# Editing an antibody Fv against a bacterial cupin

The target is a bacterial cupin type-2 domain-containing protein.

Target sequence: MKKYLTAIAFASTLSSFYSVAQQGNVSVNTLVKTTNSWDGSSLPAYPSGTPEITILDINIPAGTTLPLHIHPVINAGVVIKGQLKVTKPSGEVLMLNAGDPIVELVNQVHTGKALGEEDVRIIVFYAGEKGKAITVKKQ

Starting Fv, numbered sequentially along each chain: VH: QITLKESGPTLVKPTQTLTLTCTFSGFSLSDEPGVDSWIRQPPGKALEWLASIFWEDPKLYNPSLKSRLTVTKDTSKNQVVLTMTNMDPVDTATYYCARNTPNRKNYWGQGTLVTVSS VL: DIQMTQSPSSLSTSVGDRVTITCRASQDVNNNLAWYQQKPGKAPKLLIYDATKLQSGVASRFSGSGSGTDFTFTISSLQPEDVATYFCQQYAGFSPTFGQGTKLEIK

In silico complex, binder last:
Amino acid sequence: MKKYLTAIAFASTLSSFYSVAQQGNVSVNTLVKTTNSWDGSSLPAYPSGTPEITILDINIPAGTTLPLHIHPVINAGVVIKGQLKVTKPSGEVLMLNAGDPIVELVNQVHTGKALGEEDVRIIVFYAGEKGKAITVKKQ
Amino acid sequence: QITLKESGPTLVKPTQTLTLTCTFSGFSLSDEPGVDSWIRQPPGKALEWLASIFWEDPKLYNPSLKSRLTVTKDTSKNQVVLTMTNMDPVDTATYYCARNTPNRKNYWGQGTLVTVSS
Amino acid sequence: DIQMTQSPSSLSTSVGDRVTITCRASQDVNNNLAWYQQKPGKAPKLLIYDATKLQSGVASRFSGSGSGTDFTFTISSLQPEDVATYFCQQYAGFSPTFGQGTKLEIK
Repeated sequence: MKKYLTAIAFASTLSSFYSVAQQGNVSVNTLVKTTNSWDGSSLPAYPSGTPEITILDINIPAGTTLPLHIHPVINAGVVIKGQLKVTKPSGEVLMLNAGDPIVELVNQVHTGKALGEEDVRIIVFYAGEKGKAITVKKQ
Repeated sequence: QITLKESGPTLVKPTQTLTLTCTFSGFSLSDEPGVDSWIRQPPGKALEWLASIFWEDPKLYNPSLKSRLTVTKDTSKNQVVLTMTNMDPVDTATYYCARNTPNRKNYWGQGTLVTVSS
Repeated sequence: DIQMTQSPSSLSTSVGDRVTITCRASQDVNNNLAWYQQKPGKAPKLLIYDATKLQSGVASRFSGSGSGTDFTFTISSLQPEDVATYFCQQYAGFSPTFGQGTKLEIK
């Protein structure tokens, strides 16, 4: 059996050329495709009224825990920075790092906490309906 | 082995404040995520949820009792504490603490009967 | 608050029989429904969570079905040790709520 000659000789120099020669191509990476929220519960139908899209850029300071809340509309997001922990009353948890998508709970209570020493930045899309709230907080 | 134990007075007079303590054994409350709750059951009747506290610190209270309830966590003593003000004979019940974990384990204390009478 | 209406309130049947208990929620709770067993003088024991999922260590004769507002709990073949009161619980909203219970006895 041989071995290779361990093909070693030139890998490092090619790394440099990769860097310089790289051209932008369109690439597509599916982050999520689902009919369920992250806990496996079914998403509701899209609303039949006048649509109203909201996109929020949310910064959660390090160590902050959000108030308990409900979203009455379909919502999904992507964590841009930091580590976010989402918890529901059942004890069930979702852990999100930068680049991770979330299809959030609809009509279910939950909270989020920014873990570690970094702020969490998350972009969240809400597929709402004009005149309807996107977030309901515990009073 | 994880266990929960309720402790506190078993007899309380009307208008007094009840303080119940749930002591956890077999894990550290500061280190282990979960949701801890207080639930009561009047004799022969349905369970009634009172309050919950998340490891992350948010709290929920039964809205019909909210003005009378406070739930707190003392991680140094491995305890969750319920305070209920202005006790009345209708509050006579067995009081339980319970815990839900991220891996869907569900734990209950044995319960403690609290009788409210003059 | 989301109200849970449980039926029947009591049931008496024979060892080996199939038992069916239902819960109806006043609002859509999706799959956020649990079934508990409670024996006299004891704390409730979780049997079914998320409407259909069997808790670890629970016998396979217990099952749950349904979603939204209508839920069913089934014991496929009643055993003597299954004599207890059974409760449903929803945990979707800000206030978890329980059904009033079904007392199960053997004739």

All structures and binding effects described here are computed, and none has been measured.

1. The first variant is VH Phe54→Asp + VH Asn100→Glu. In the starting design, Phe54 lies against target Leu68, Thr87, Lys88, Pro89 and Thr111, while Asn100 touches target Ser90. Predicted affinity falls sharply, and the starting design remains the incumbent. The calculation cannot place this variant reliably, so its contacts are unknown. Putting a charge against a partly nonpolar patch is a plausible cause, but the two edits cannot be separated here.

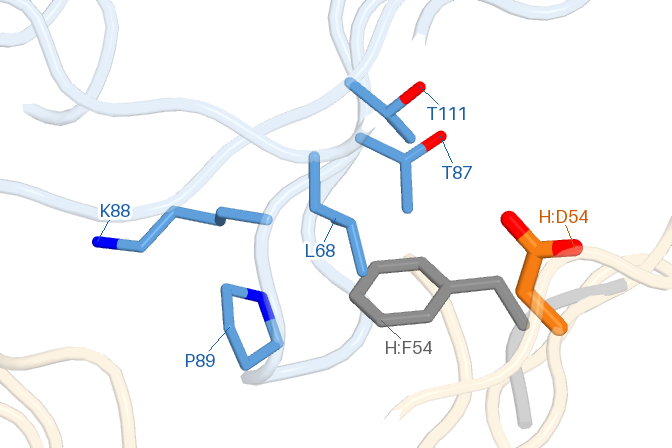
VH Phe54→Asp is overlaid on the earlier design's pose, with the old side chain gray, the new one orange, and target Leu68, Thr87, Lys88, Pro89 and Thr111 blue. Throughout, dashed lines are the polar contacts of just the one model drawn; the text goes by what most predictions agree on, which may be fewer bonds.

2. VL Gly93→Thr adds a side chain in CDR-L3, where the glycine only grazes target Ile70 and Val109. The variant is disfavored by the calculation and is dropped. Threonine makes the same marginal contacts, so they do not explain the loss.

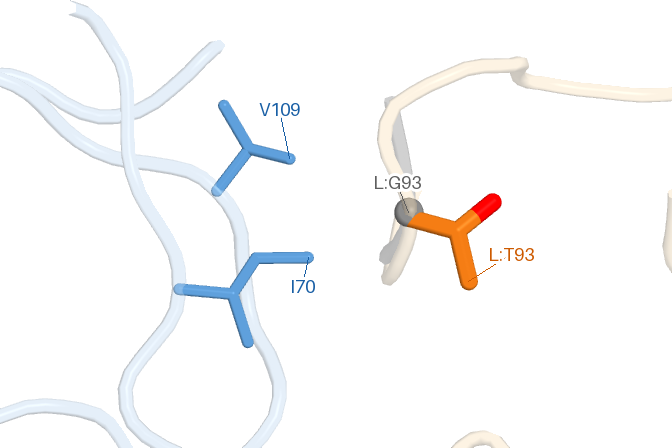
VL Gly93→Thr is shown beside target Ile70 and Val109.

3. VH Trp55→His + VH Glu56→Asp changes two neighbors in CDR-H2. Trp55 just brushes target Lys85. Glu56 forms a salt bridge with that lysine, hydrogen-bonds to target Thr65 and Thr87, and rests against target Lys113. The result is a predicted gain, and both edits enter the incumbent. Asp56 gives up the hydrogen bonds but pairs with both lysines, while His55 stays peripheral. The shorter acid may fit better between the two positive charges, though the histidine could also contribute.

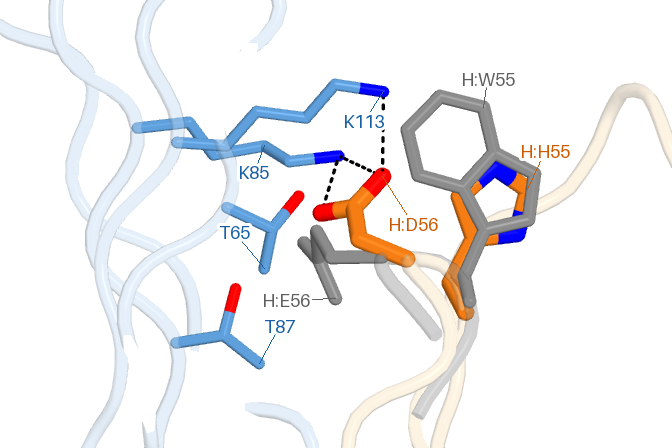
VH Trp55→His and VH Glu56→Asp appear with target Thr65, Lys85, Thr87 and Lys113.

4. VH Pro33→Asp replaces a CDR-H1 residue that has no consistent contact with the target. Predicted affinity rises, making this variant the incumbent. Asp33 reaches target Lys85 and Val93 and forms a salt bridge with the lysine. The likely reason is that this basic patch can use another acidic partner alongside VH Asp56.

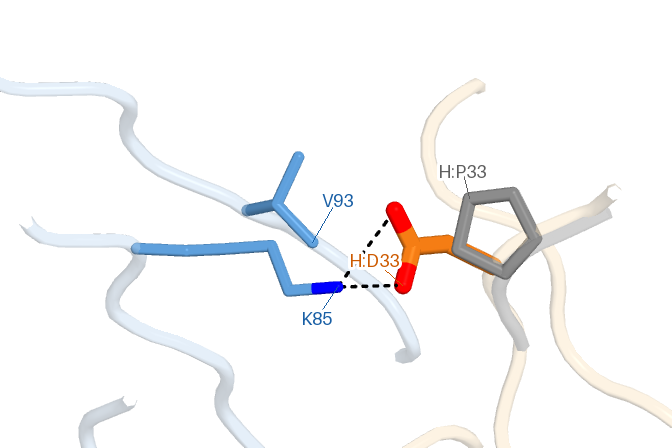
VH Pro33→Asp is drawn with target Lys85 and Val93.

5. Next is VL Asn31→His + VL Gly93→Thr + VL Pro96→Leu. Asn31 touches target Ser41, Gly93 skims target Ile70 and Val109, and Pro96 makes no lasting contact. The combination is favored by the calculation, and all three edits are carried forward. His31 spreads across target Asp39, Gly40 and Ser41, and Leu96 meets target Pro89, as VH Leu60 now does too. VH Asp33 keeps its salt bridge but loses its packing, and VH Asn100 leaves target Ser90. Thr93 still makes little contact and was disfavored alone, so broader coverage by histidine and leucine is the likelier explanation, although neither is tested separately.

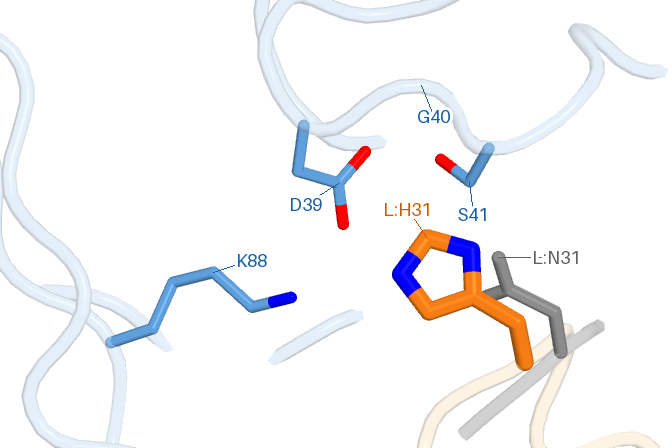
VL Asn31→His is shown near target Asp39, Gly40, Ser41 and Lys88.

6. VL Ala92→Gly + VL Thr93→Gly removes two adjacent side chains. Ala92 shares a backbone-to-backbone hydrogen bond with target Val109, and Thr93 lightly touches target Ile70 and Val109. Predicted affinity is about level, so the incumbent stays. Gly92 keeps the hydrogen bond, which needs no side chain, and that probably explains the tolerance. Threonine at VL 93 shows no clear advantage in this setting.

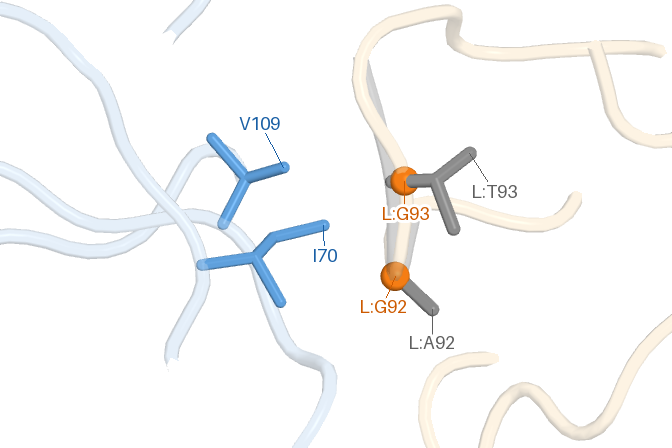
VL Ala92→Gly and VL Thr93→Gly appear beside target Ile70 and Val109.

7. VH Asp56→Trp + VH Arg104→Val exchanges two charged residues for hydrophobic ones. Asp56 pairs with target Lys85 and Lys113, and Arg104, in CDR-H3, pairs with target Glu92. A large predicted loss follows, and neither edit is kept. The new side chains still touch those partners, but the salt bridges are gone. This suggests that contact alone cannot replace charge pairing, though each edit's share of the loss is unknown.

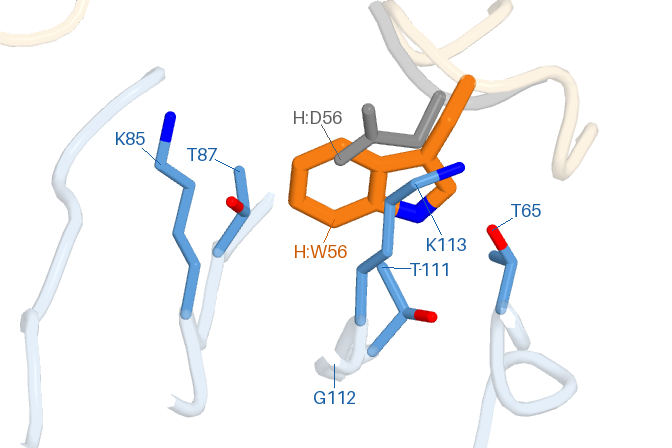
VH Asp56→Trp is drawn among target Thr65, Lys85, Thr87, Thr111 and Lys113.

8. VH Leu60→Trp enlarges a CDR-H2 side chain that sits against target Leu68 and Pro89. The calculation strongly disfavors it, and leucine stays. Tryptophan keeps both contacts and adds target Val109, but VH Pro58 loses target Leu68 and Thr111, and VH Asp56 loses target Thr65. The bulky ring appears to gain its contact by pushing the rest of the loop out of place.

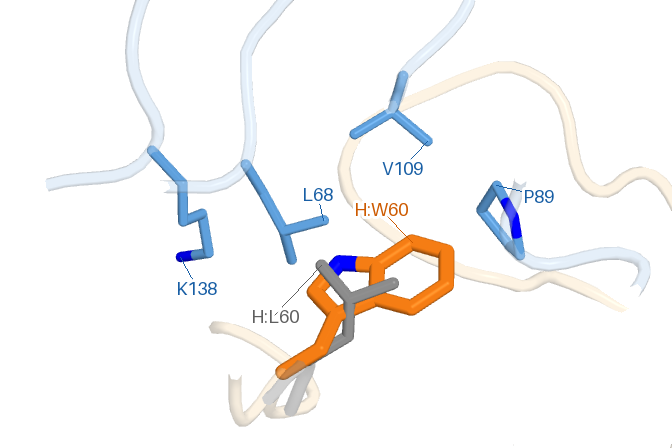
VH Leu60→Trp is shown with target Leu68, Pro89, Val109 and Lys138.

9. This variant combines VH Asp56→Asn + VH Pro102→Ala + VL Asn32→Phe. Asp56 bridges target Lys85 and Lys113, Pro102 rests on target Val93, and Asn32 hydrogen-bonds to target Lys88 and Gln108. Predicted affinity falls steeply, leaving the incumbent in place. Asn56 retains only target Thr65, Ala102 hardly reaches the surface, and Phe32 lies against target Ser41 and Gln108 without the hydrogen bonds. Nearby, VL His31 loses target Asp39 and Ser41. The missing polar interactions probably matter, but no single edit can be blamed.

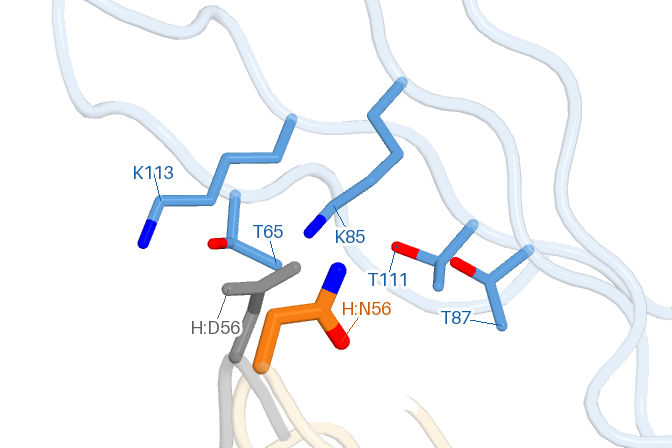
VH Asp56→Asn appears with target Thr65, Lys85, Thr87, Thr111 and Lys113.

10. VH Phe54→Asp now comes alone, replacing the ring that covers target Leu68, Thr87, Lys88, Pro89 and Thr111. The predicted loss is large, and the edit is discarded. Aspartate makes only faint contact with the two threonines. It is probably too small and too polar for a surface of methyl groups, a leucine and a proline ring. This edit could therefore account for much of the loss in variant 1.

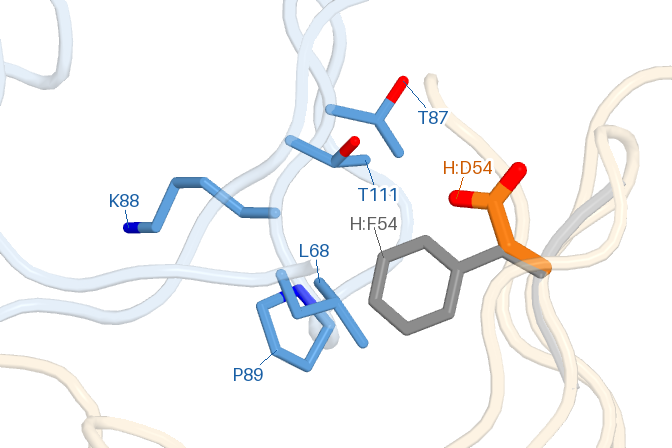
VH Phe54→Asp is drawn against target Leu68, Thr87, Lys88, Pro89 and Thr111.

11. In VH Asp56→Asn + VH Pro102→Gly + VL Asn30→Asp, the outgoing residues contact the target's Lys85 and Lys113 pair, Val93 and Ser41, respectively. The variant is heavily disfavored by the calculation and is set aside. Asn56 has no stable contact, and Gly102 only skims target Gly91, Glu92 and Val93. Asp30 gains a hydrogen bond to the backbone of target Ser42, and VL His31 gains bonds to target Asp39 and Ser41. These additions apparently cannot make up for the salt bridges and packing lost by VH.

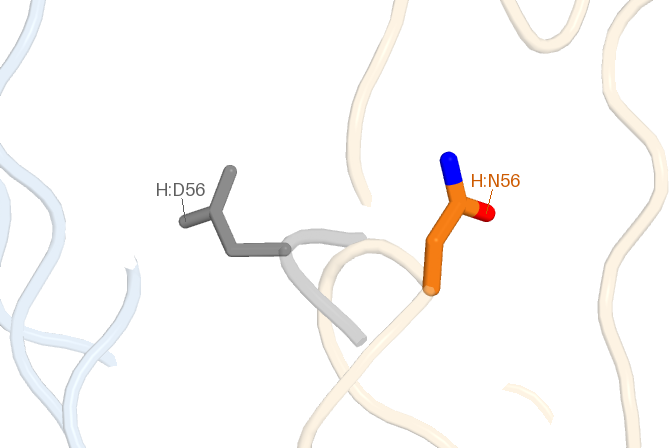
VH Asp56→Asn is shown with the old binder laid onto the new pose and no target residue near enough to draw.

12. VL Ala92→Gly alone removes the methyl group from the residue whose backbone bonds to target Val109. Predicted affinity is essentially unchanged, and the incumbent keeps alanine. The hydrogen bond survives, as in variant 6, supporting the idea that this position works through its main chain.

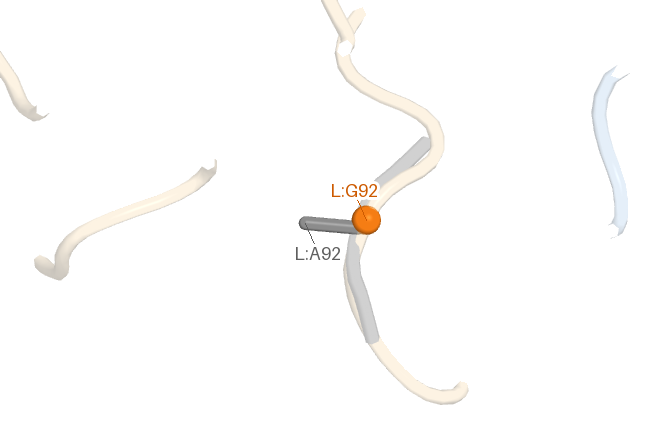
VL Ala92→Gly is shown with no target residue close enough to be drawn.

13. VL Tyr91→Lys replaces a CDR-L3 aromatic that leans on target Ser90. The calculation has no real preference, so tyrosine stays. Lysine also reaches Ser90, while VH Leu60 loses its contact with target Pro89. A long flexible chain seems to serve about as well as a ring against this small polar residue.

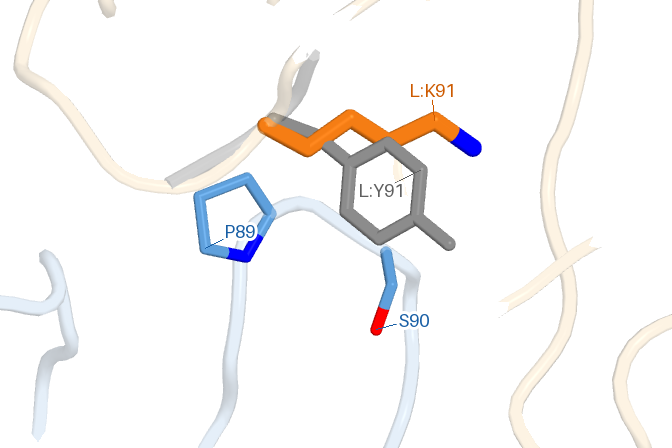
VL Tyr91→Lys appears beside target Pro89 and Ser90.

14. VH Arg104→Gly + VL Leu96→Asp alters the salt-bridge partner of target Glu92 and a leucine that touches target Pro89. Predicted affinity falls, and the incumbent is retained. Neither new residue holds a contact with the target, and VH Leu60 also slips off Pro89. The missing charge pair and the thinner nonpolar cover on the proline are both plausible causes.

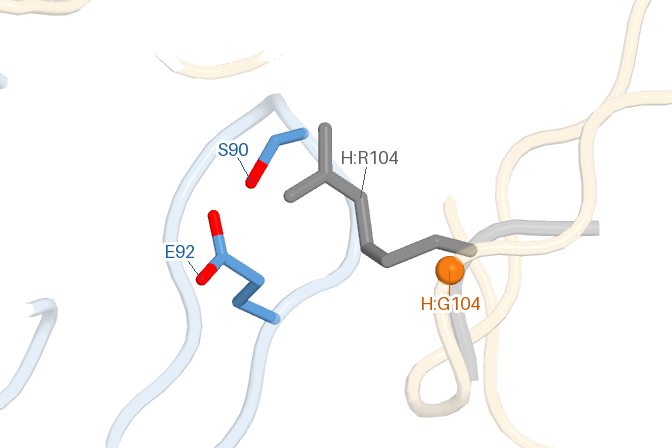
VH Arg104→Gly is drawn with target Ser90 and Glu92.

15. VH Asp56→Gly + VL Phe94→Gln edits both chains. Asp56 touches target Thr65 and pairs with target Lys85 and Lys113, while Phe94 nestles among target Leu68, His69, Ile70, Val109, Lys137 and Lys138. The outcome is a predicted loss, and the edits are not adopted. Gly56 forms no salt bridges, and Gln94 keeps only Lys138. Glutamine likely suits this largely nonpolar site less well than an aromatic ring, but its effect cannot be separated from removal of the acid.

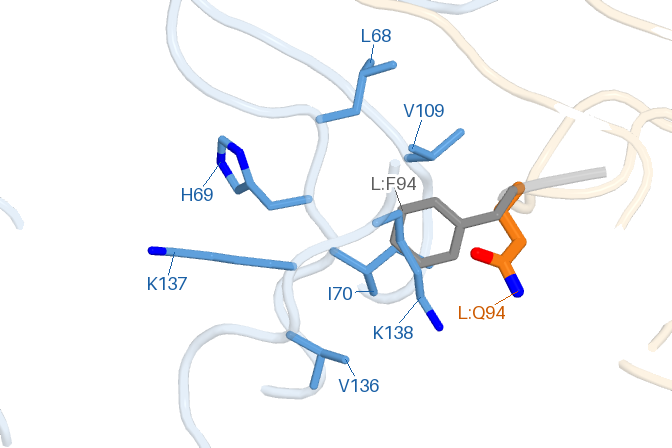
VL Phe94→Gln is shown among target Leu68, His69, Ile70, Val109, Val136, Lys137 and Lys138.

The best design overall is variant 5, with a large predicted gain over the start. It carries VH Pro33→Asp + VH Trp55→His + VH Glu56→Asp + VL Asn31→His + VL Gly93→Thr + VL Pro96→Leu, and its interface is modelled with confidence.

Final sequence: VH: QITLKESGPTLVKPTQTLTLTCTFSGFSLSDEDGVDSWIRQPPGKALEWLASIFHDDPKLYNPSLKSRLTVTKDTSKNQVVLTMTNMDPVDTATYYCARNTPNRKNYWGQGTLVTVSS VL: DIQMTQSPSSLSTSVGDRVTITCRASQDVNHNLAWYQQKPGKAPKLLIYDATKLQSGVASRFSGSGSGTDFTFTISSLQPEDVATYFCQQYATFSLTFGQGTKLEIK

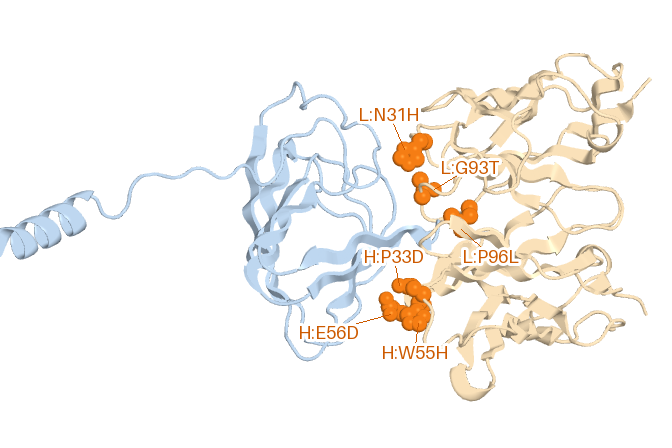
The whole final complex shows the target in pale blue and the binder in pale orange, with side chains that differ from the start as orange spheres.

Against this target, the predictions favor nonpolar coverage combined with matched charges. The clearest packing requirement is at VH 54, where phenylalanine covers the patch around target Leu68 and Pro89. Leucines at VH 60 and VL 96 also meet that proline, and the ring of VL Phe94 covers target Ile70 and Val109. Aspartates at VH 33 and VH 56 answer the target's Lys85 and Lys113 patch, while VH Arg104 answers target Glu92. Of these charges, only Asp33 is tested alone, though every variant that removes the acid at VH 56 is disfavored.

With support only from combined edits, the predictions also favor VL His31 along target Asp39 to Ser41, a hydrogen-bonding asparagine at VL 32, and VH Pro102 against target Val93. They tolerate lysine at VL 91 and glycine at VL 92. They argue against putting acids on the nonpolar patch, trading salt bridges for neutral contacts, and crowding VH 60 with a residue as large as tryptophan.